# Antibody design against a cyanovirin-N domain-containing protein

The target is a cyanovirin-N domain-containing protein from Desulfovibrionaceae.

Target sequence: MYKIILTTILTLLMSAHTGLCENLCDQIYNSDLYHLCSDEPELIKNGDLRNLGMGQCNLIENENIYYYCKGDNGQIIDRNWRALADGNCHLISGDQGLYYYCKKKINKKPR

Starting antibody Fv, with heavy and light chains each numbered sequentially: VH: EVQLQESGPSLVKPSQTLSLTCSVTGDSVTSGLWNWIRKFPGNKLEYMGYIEDDGNAAYNPSLESRISITRDTSKNQYYLQLNSVTTEDTATYFCARFYEDPADEYWGQGTTLTVSS VL: QAVVTQESALTTSPGETVTLTCRSSTGAITEDNIVNWVQEKPDHLFTGLIGGTNNRVPGVPARFSGSLIGDKAALTITGAQTEDEAIYFCALIYKLQFVFGGGTKLTVL

Predicted complex (target, then binder):
């Protein structure tokens, strides 16, 4: 009885531990992308990224971020923002913050 | 090759403001992550904060009320300002460039600051 | 608050392989983390060794390598030399700051 209960508790703890989301946003060292990833849009200084974080797509001036916000992936020309929109995080290059933001989003998306 | 050199006072009185300069050669201060770190007597390192390539700064929360990190791109320099210093701010101060992609990490030689009456 | 833990001291001999470890209080260190390693020699001479967990900084000798071992980051010196006697710090990124470990004093006898 005791050994079975302890084994069950340990298995549940290991299952819960393996299901825990890694804190990918904590690896971002671009401050605006860190706040975007952490769902703190009020702390974002860049206007387009703040509007993206607040879901105010019509206020976004950068066309790639605008189309990303609207979910119109086919209109995104920038390779990194297109890769983000498609969930192809391995294709993001030269933007560490956007890479980790992408990784966070694909781990959170429901199927 | 990136090189960093700290400069500033070696002695500051309590309640004054510490101002340090990091002079950079070999790359632009608009490229990468530009940091201030200090080492206390007793060998503890404390990360103080950084300025990033778009000019935004982020600070260690324990210092946030007293610290400012700025830059001058025309001089290729970045700066540390620490207000209201106490004897607990006595340390060796380093500027450093950290960059993960590609990996590089360069440190200045450090400058020792004593806070004393 | 994140706490980074390292061995306080290690002793090795010339020609031996030695491994220093770095553990985080925030959880396992994985391939999604960014780990930096830095060497300190007298007087306050800091030299970056490893960035991004396993990427050797240009000019750093090939005997230095970074890896993950279990839930820790590791710095391995393959064929230690007497000039490798130094203090070694690891650093992690956490919430827009680097968090340094307490440093490992490596003695080479």
């Amino acid at each position: 009885m005791y050994k079975i209960i302890l084994t069950t508790i340990l298995t549940l703890l290991m299952s819960a531990h393996t299901g825990l989301c890694e804190n990918l946003c904590d690896q971002i060292y671009n401050s605006d992308l860190y706040h975007l990833c952490s769902d703190e849009p009020e702390l974002i200084k860049n206007g387009d990224l703040r509007n993206l974080g607040m879901g105010q797509c019509n206020l976004i001036e950068n066309e790639n971020i605008y189309y990303y916000c609207k979910g119109d992936n086919g209109q995104i020309i920038d390779r990194n923002w297109r890769a983000l929109a498609d969930g192809n995080c391995h294709l993001i290059s030269g933007d560490q913050g956007l890479y980790y933001y992408c990784k966070k989003k694909i781990n959170k998306k429901p199927r | 090759e990136v090189q960093l050199q700290e400069s500033g006072p070696s002695l500051v009185k309590p309640s004054q403001t510490l101002s340090l300069t990091c002079s950079v050669t070999g790359d632009s201060v608009t490229s990468g992550l530009w940091n201030w770190i200090r080492k206390f007597p007793g060998n503890k390192l404390e990360y103080m904060g950084y300025i990033e390539d778009d000019g935004n700064a982020a600070y260690n929360p324990s210092l946030e009320s007293r610290i400012s990190i700025t830059r001058d791109t025309s001089k290729n320099q970045y700066y540390l300002q620490l207000n209201s210093v106490t004897t607990e701010d006595t340390a060796t101060y380093f500027c450093a460039r950290f960059y993960e992609d590609p990996a590089d990490e360069y440190w200045g030689q450090g400058t020792t600051l004593t806070v004393s009456s | 608050q994140a706490v980074v833990t390292q061995e306080s001291a290690l002793t090795t001999s010339p020609g031996e392989t030695v491994t220093l470890t770095c553990r985080s209080s925030t959880g396992a260190i994985t391939e999604d983390n960014i780990v930096n390693w830095v060497q300190e020699k007298p007087d306050h001479l800091f030299t970056g060794l490893i960035g991004g967990t396993n990427n050797r900084v240009p000019g750093v000798p090939a005997r230095f390598s970074g890896s993950l071992i279990g839930d820790k980051a590791a710095l391995t010196i393959t064929g230690a030399q007497t000039e490798d006697e130094a203090i070694y710090f690891c650093a992690l990124i956490y919430k827009l700051q680097f968090v340094f470990g307490g440093g490992t004093k490596l003695t080479v006898l």

All structures and outcomes here are computed, so every verdict on binding is a prediction from a modeled interface rather than a measurement.

## The light chain's CDR-L3 and CDR-L1 loops

Light Tyr94, in CDR-L3, rests against the target's Asp26. What does Tyr94Thr do to the starting design, which serves as the first baseline?

Prediction: The change is predicted to be severely damaging, and the mutant has no reliable placement on the target. Threonine keeps a hydroxyl group but is short and branched, so it probably cannot reach across to Asp26 as tyrosine does.

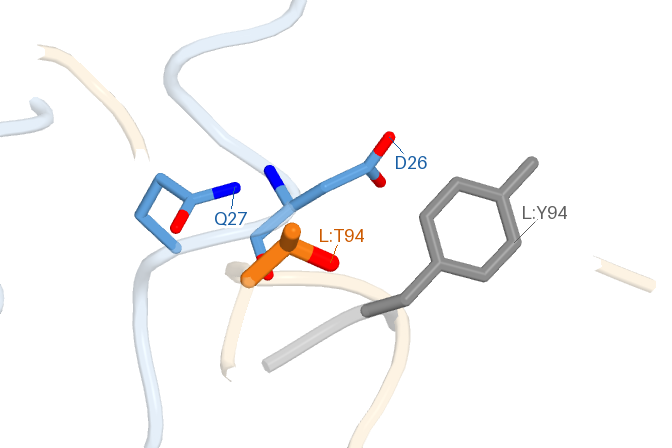
Light Tyr94Thr, overlaid on the baseline pose near target Asp26 and Gln27, with the old side chain gray, the new one orange and target residues blue. Each close-up shows one of several predicted models, with close polar atoms joined by dashes; a bond that most other predictions lack is treated as absent in the text.

Light Thr30, in CDR-L1, makes no lasting contact with the target. How does Thr30Glu fare?

Prediction: Glutamate is predicted to be damaging here, leaving the binding arrangement uncertain. The contacts do not explain why, though an added negative charge may be unwelcome near a target surface that carries acidic residues of its own.

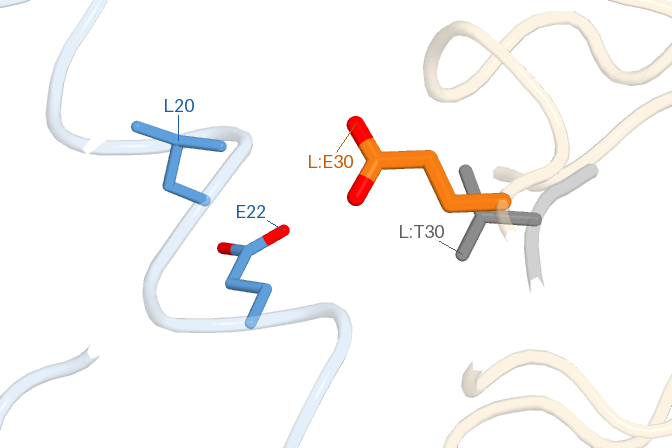
Light Thr30Glu with target Leu20 and Glu22.

Light Leu96, in CDR-L3, nestles against the target's Tyr29, Ser31 and Tyr34. What follows from Leu96Phe?

Prediction: This mutant is predicted to be highly damaging, and no dependable complex emerges. Phenylalanine is nonpolar like leucine, but its ring is larger, flat and rigid. The space among these target residues probably demands a particular shape as well as an oily side chain.

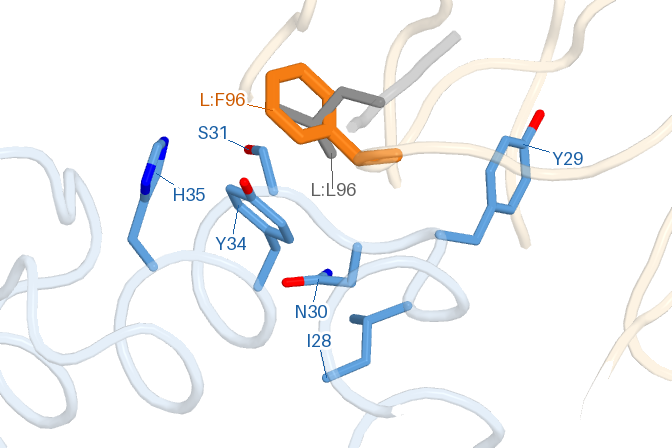
Light Leu96Phe beside target Tyr29, Ser31 and Tyr34.

Light Tyr94 still lies against target Asp26. What is the effect of Tyr94Arg?

Prediction: Arginine is predicted to be advantageous, and this mutant becomes the baseline. Arg94 keeps the close contact with Asp26 and adds a salt bridge to it. The likely explanation is that arginine has the reach that threonine lacks, along with a positive charge that complements the aspartate.

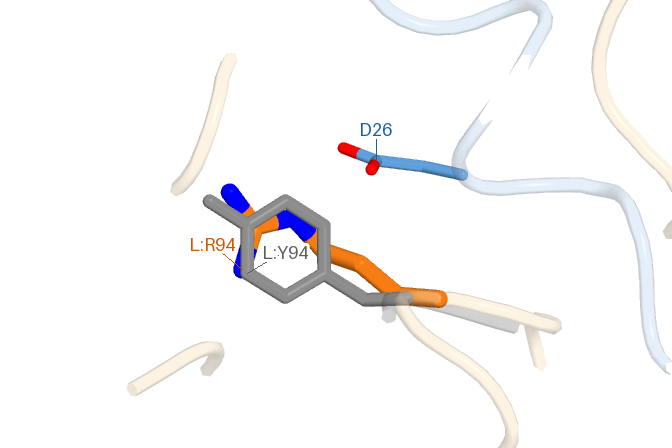
Light Tyr94Arg with target Asp26.

In the baseline carrying light Arg94, light Asn33 of CDR-L1 leans on the target's Gln27. How does Asn33His compare?

Prediction: On this baseline, histidine is predicted to be strongly damaging. The model cannot settle on a position for the antibody, so no new contacts point to a cause. The bulkier ring may disturb a fit that, at this stage, depends on the contact with Gln27.

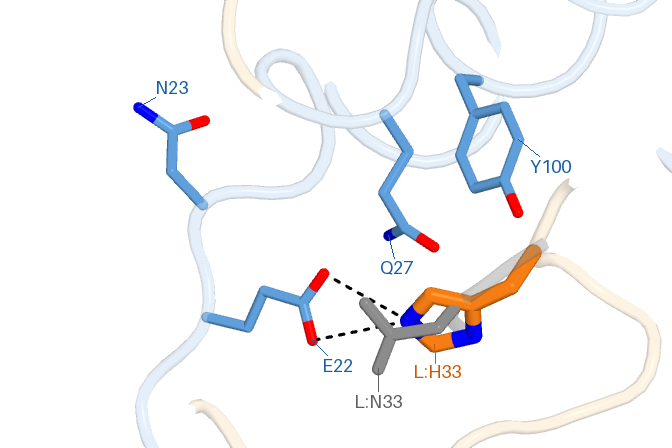
Light Asn33His among target Glu22, Asn23, Gln27 and Tyr100.

## CDR-L3 beside target Asp26 and Tyr34

Light Leu96 remains in contact with target Tyr29, Ser31 and Tyr34. What happens with Leu96Lys?

Prediction: The change is predicted to be very damaging, with no trustworthy docking. Lysine would bring a charge into a spot flanked by tyrosines, and none of leucine's partners there is acidic. Shedding water from that charge without a compensating salt bridge is probably costly.

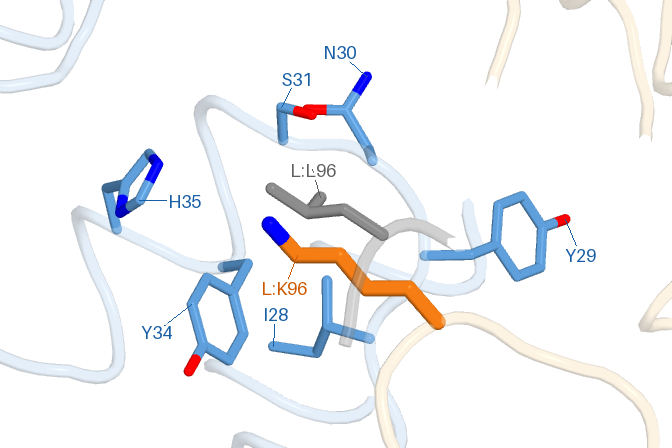
Light Leu96Lys near target Tyr29, Ser31 and Tyr34.

What about Leu96His, which sets an imidazole ring where light Leu96 meets those same target residues?

Prediction: Histidine too is predicted to be severely damaging, and the mutant's position stays unresolved. It combines a rigid ring, as in phenylalanine, with polar nitrogens that need hydrogen-bond partners. Either feature could spoil a site suited to leucine.

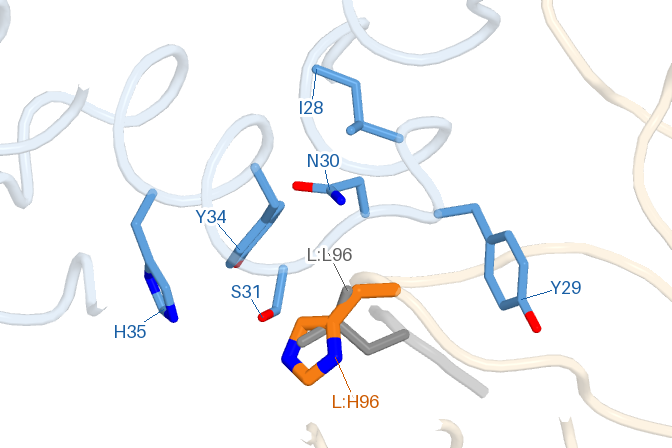
Light Leu96His facing target Tyr29, Ser31 and Tyr34.

Asparagine is polar and close to leucine in size. How does light Leu96Asn do at this contact with target Tyr29, Ser31 and Tyr34?

Prediction: It is predicted to be damaging, though less so than the other replacements at this position. Asn96 touches Tyr34, hydrogen-bonds to the backbone of target Ile28 and Tyr29, and pairs its own backbone with that of target Asp26.

The antibody shifts, however. Light Arg94 loses its contact and salt bridge with Asp26, and light Lys95 loses its backbone hydrogen bond to the same residue. The new bonds apparently do not repay those losses. Together, the mutants at position 96 suggest that a compact, nonpolar side chain holds the loop in place, so leucine stays.

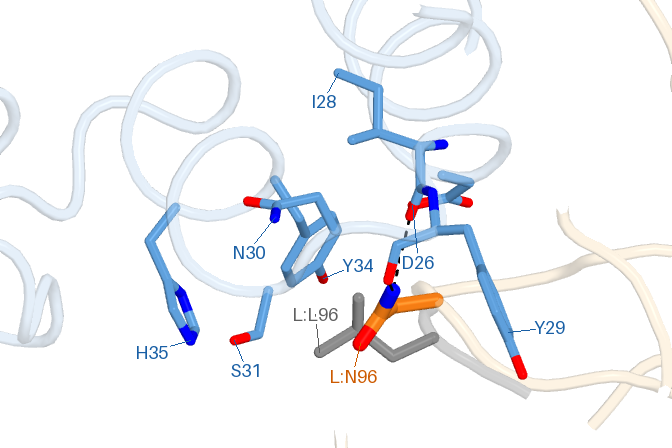
Light Leu96Asn with target Asp26, Ile28, Tyr29 and Tyr34.

Light Lys95, in CDR-L3, forms a backbone-to-backbone hydrogen bond with target Asp26 and lies against Asp26 and Tyr34. What does Lys95Gly do?

Prediction: Removing the side chain is predicted to be highly damaging, and the model finds no convincing complex. Glycine could in principle keep the backbone bond. However, it offers no side chain to cover Tyr34 and makes the loop more flexible, both of which probably count against it.

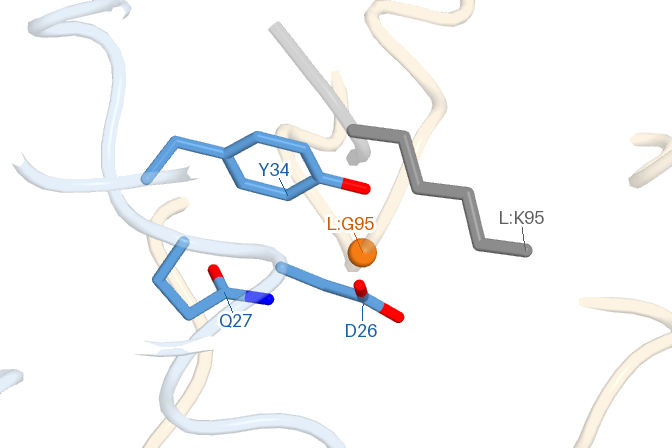
Light Lys95Gly, overlaid on the baseline pose, with target Asp26, Gln27 and Tyr34.

Lys95Arg keeps a positive charge where light Lys95 meets target Asp26 and Tyr34. How does this mutant compare with the baseline?

Prediction: Although the swap is conservative, it is predicted to be strongly damaging, and the binding mode becomes doubtful. Charge alone is evidently not enough. Arginine's broad, flat tip may fit poorly where the slimmer lysine lies comfortably.

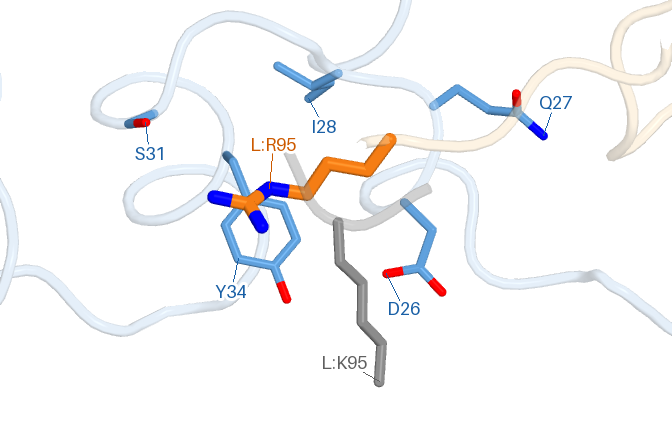
Light Lys95Arg near target Asp26, Gln27 and Tyr34.

And what of Lys95Phe, which puts an aromatic ring where light Lys95 touches target Asp26 and Tyr34?

Prediction: Phenylalanine is likewise predicted to be very damaging, yielding no secure placement. A ring can stack against tyrosine, but this one lacks both lysine's flexibility and its charge. With glycine and arginine also faring badly, the site seems to need lysine's combination of length, slenderness and positive charge.

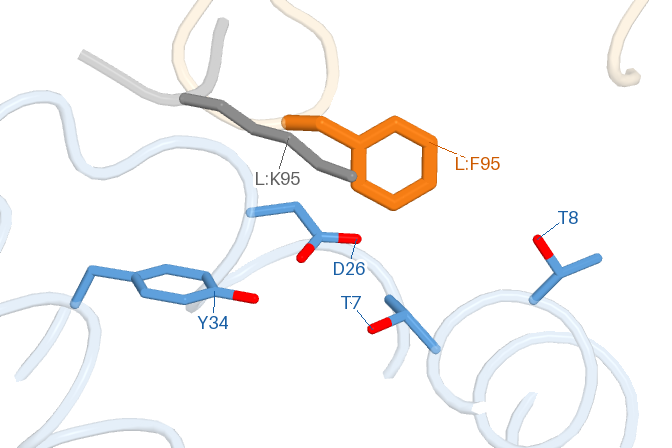
Light Lys95Phe with target Asp26 and Tyr34.

## The light chain's CDR-L2 loop

Light Thr53 has no consistent partner on the target. What is the effect of Thr53Lys?

Prediction: This change is predicted to be advantageous, and it joins light Arg94 in the baseline. Lys53 lies against target Tyr99 and hydrogen-bonds to it. Elsewhere, heavy Asp101 gains a hydrogen bond to the backbone of target Gly94, and light Ile34 settles against target Gln27. Lysine probably spans a gap that threonine is too short to cross, widening the interface.

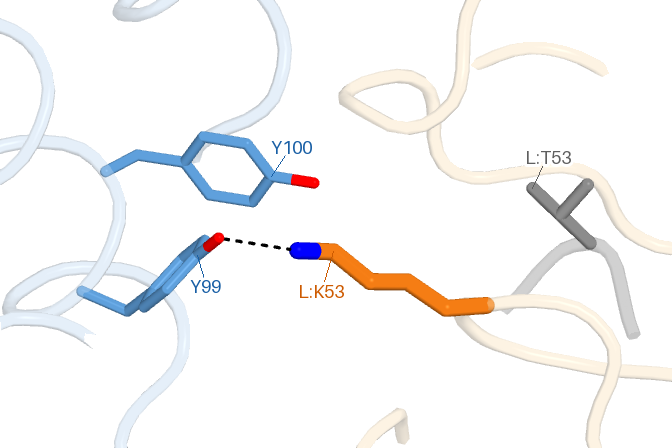
Light Thr53Lys with target Tyr99 and Tyr100, the earlier antibody overlaid on the new pose.

## The light chain around target Gln27 and Tyr29

Light Ile93, in CDR-L3, sits against the target's Gln27 and Tyr29. How does Ile93Trp fare?

Prediction: Tryptophan is predicted to be greatly advantageous and is carried forward into the baseline. Trp93 keeps both contacts and adds a hydrogen bond to the backbone of target Ile28. Its indole ring offers a broad surface and an NH donor that isoleucine's side chain lacks, which plausibly explains much of the gain.

The surrounding interface also adjusts. Heavy Asp54 and Asn56 gain hydrogen bonds to target Asn30 and Asp32, respectively, and light Ile34 now meets target Tyr29. In exchange, heavy Glu100 leaves target Gln96, heavy Asp101 loses its bond to target Gly94, and light Asn33 eases away from target Gln27.

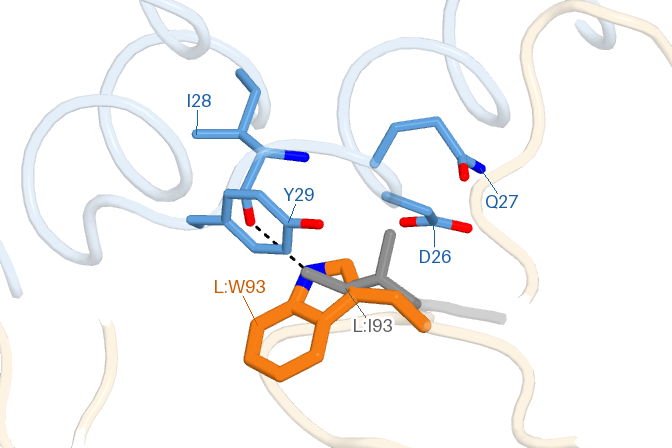
Light Ile93Trp with target Gln27, Ile28 and Tyr29.

With light Lys53 and Trp93 now in the baseline, light Asn33 only grazes target Gln27. What does Asn33His do in this setting?

Prediction: This time histidine is predicted to be tolerated, with about the same outcome as the baseline, which keeps asparagine. His33 rests against Gln27 without bringing a clear benefit. The same change is severely damaging on the earlier baseline, so its effect depends on context. The revised interface may leave more room here, or depend less on this position.

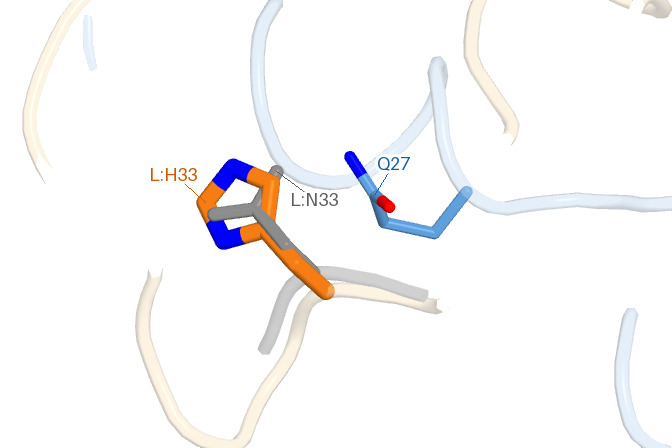
Light Asn33His next to target Gln27.

Light Ile34, in CDR-L1, touches target Gln27 and Tyr29. What comes of Ile34Leu?

Prediction: Leucine is predicted to be tolerated, making little difference, and the baseline keeps isoleucine. Leu34 touches the same target residues. The side chains are equal in size and both nonpolar, so this site appears indifferent to where the branch falls.

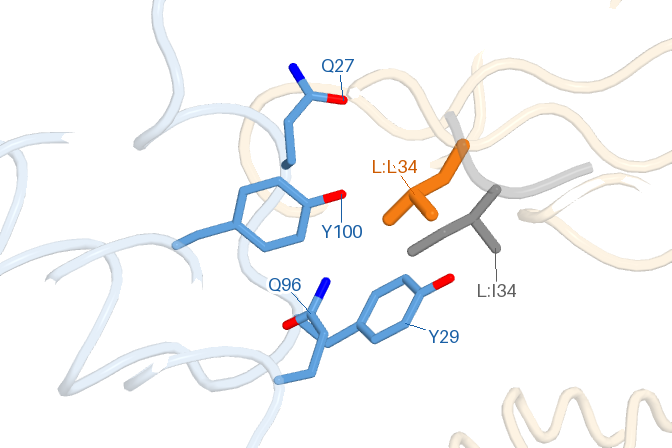
Light Ile34Leu with target Gln27 and Tyr29.

## What the target wants from a binder

The best design carries light Thr53Lys/Ile93Trp/Tyr94Arg. It is predicted to be far better than the starting antibody, and its interface is modeled with confidence.

Final sequences: VH: EVQLQESGPSLVKPSQTLSLTCSVTGDSVTSGLWNWIRKFPGNKLEYMGYIEDDGNAAYNPSLESRISITRDTSKNQYYLQLNSVTTEDTATYFCARFYEDPADEYWGQGTTLTVSS VL: QAVVTQESALTTSPGETVTLTCRSSTGAITEDNIVNWVQEKPDHLFTGLIGGKNNRVPGVPARFSGSLIGDKAALTITGAQTEDEAIYFCALWRKLQFVFGGGTKLTVL

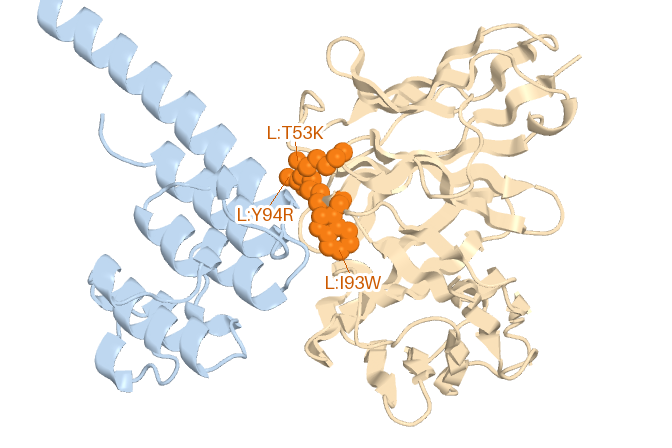
The whole final complex, with the target pale blue, the antibody pale orange and side chains that differ from the start as orange spheres.

The predictions favor an interface centered on target Asp26 through Tyr34, gripped by CDR-L3. Light position 93 does best with tryptophan, which covers Gln27 and Tyr29 and bonds to the Ile28 backbone. Light 94 favors a long, positive arginine paired with Asp26. Light 95 favors lysine against Asp26 and Tyr34, and light 96 favors compact, nonpolar leucine, which ends up against Ser31 and Tyr34.

Around this core, the predictions favor lysine at light 53, reaching a target tyrosine: Tyr99 at first and Tyr100 in the final model. Light 34 accepts isoleucine or leucine. Light Asp32 forms a salt bridge with target Lys103, heavy Leu33, Tyr50 and Glu100 engage target Tyr29, and heavy Glu52, Asp54 and Asn56 hydrogen-bond along target Asn30 to Asp32. No mutant tests those supporting positions.

The predictions disfavor threonine at light 94, glutamate at light 30, glycine, arginine or phenylalanine at light 95, and aromatic, charged or polar replacements at light 96. Histidine at light 33 is neutral at best. New hydrogen bonds appear worthwhile when they leave the hold on target Asp26 intact.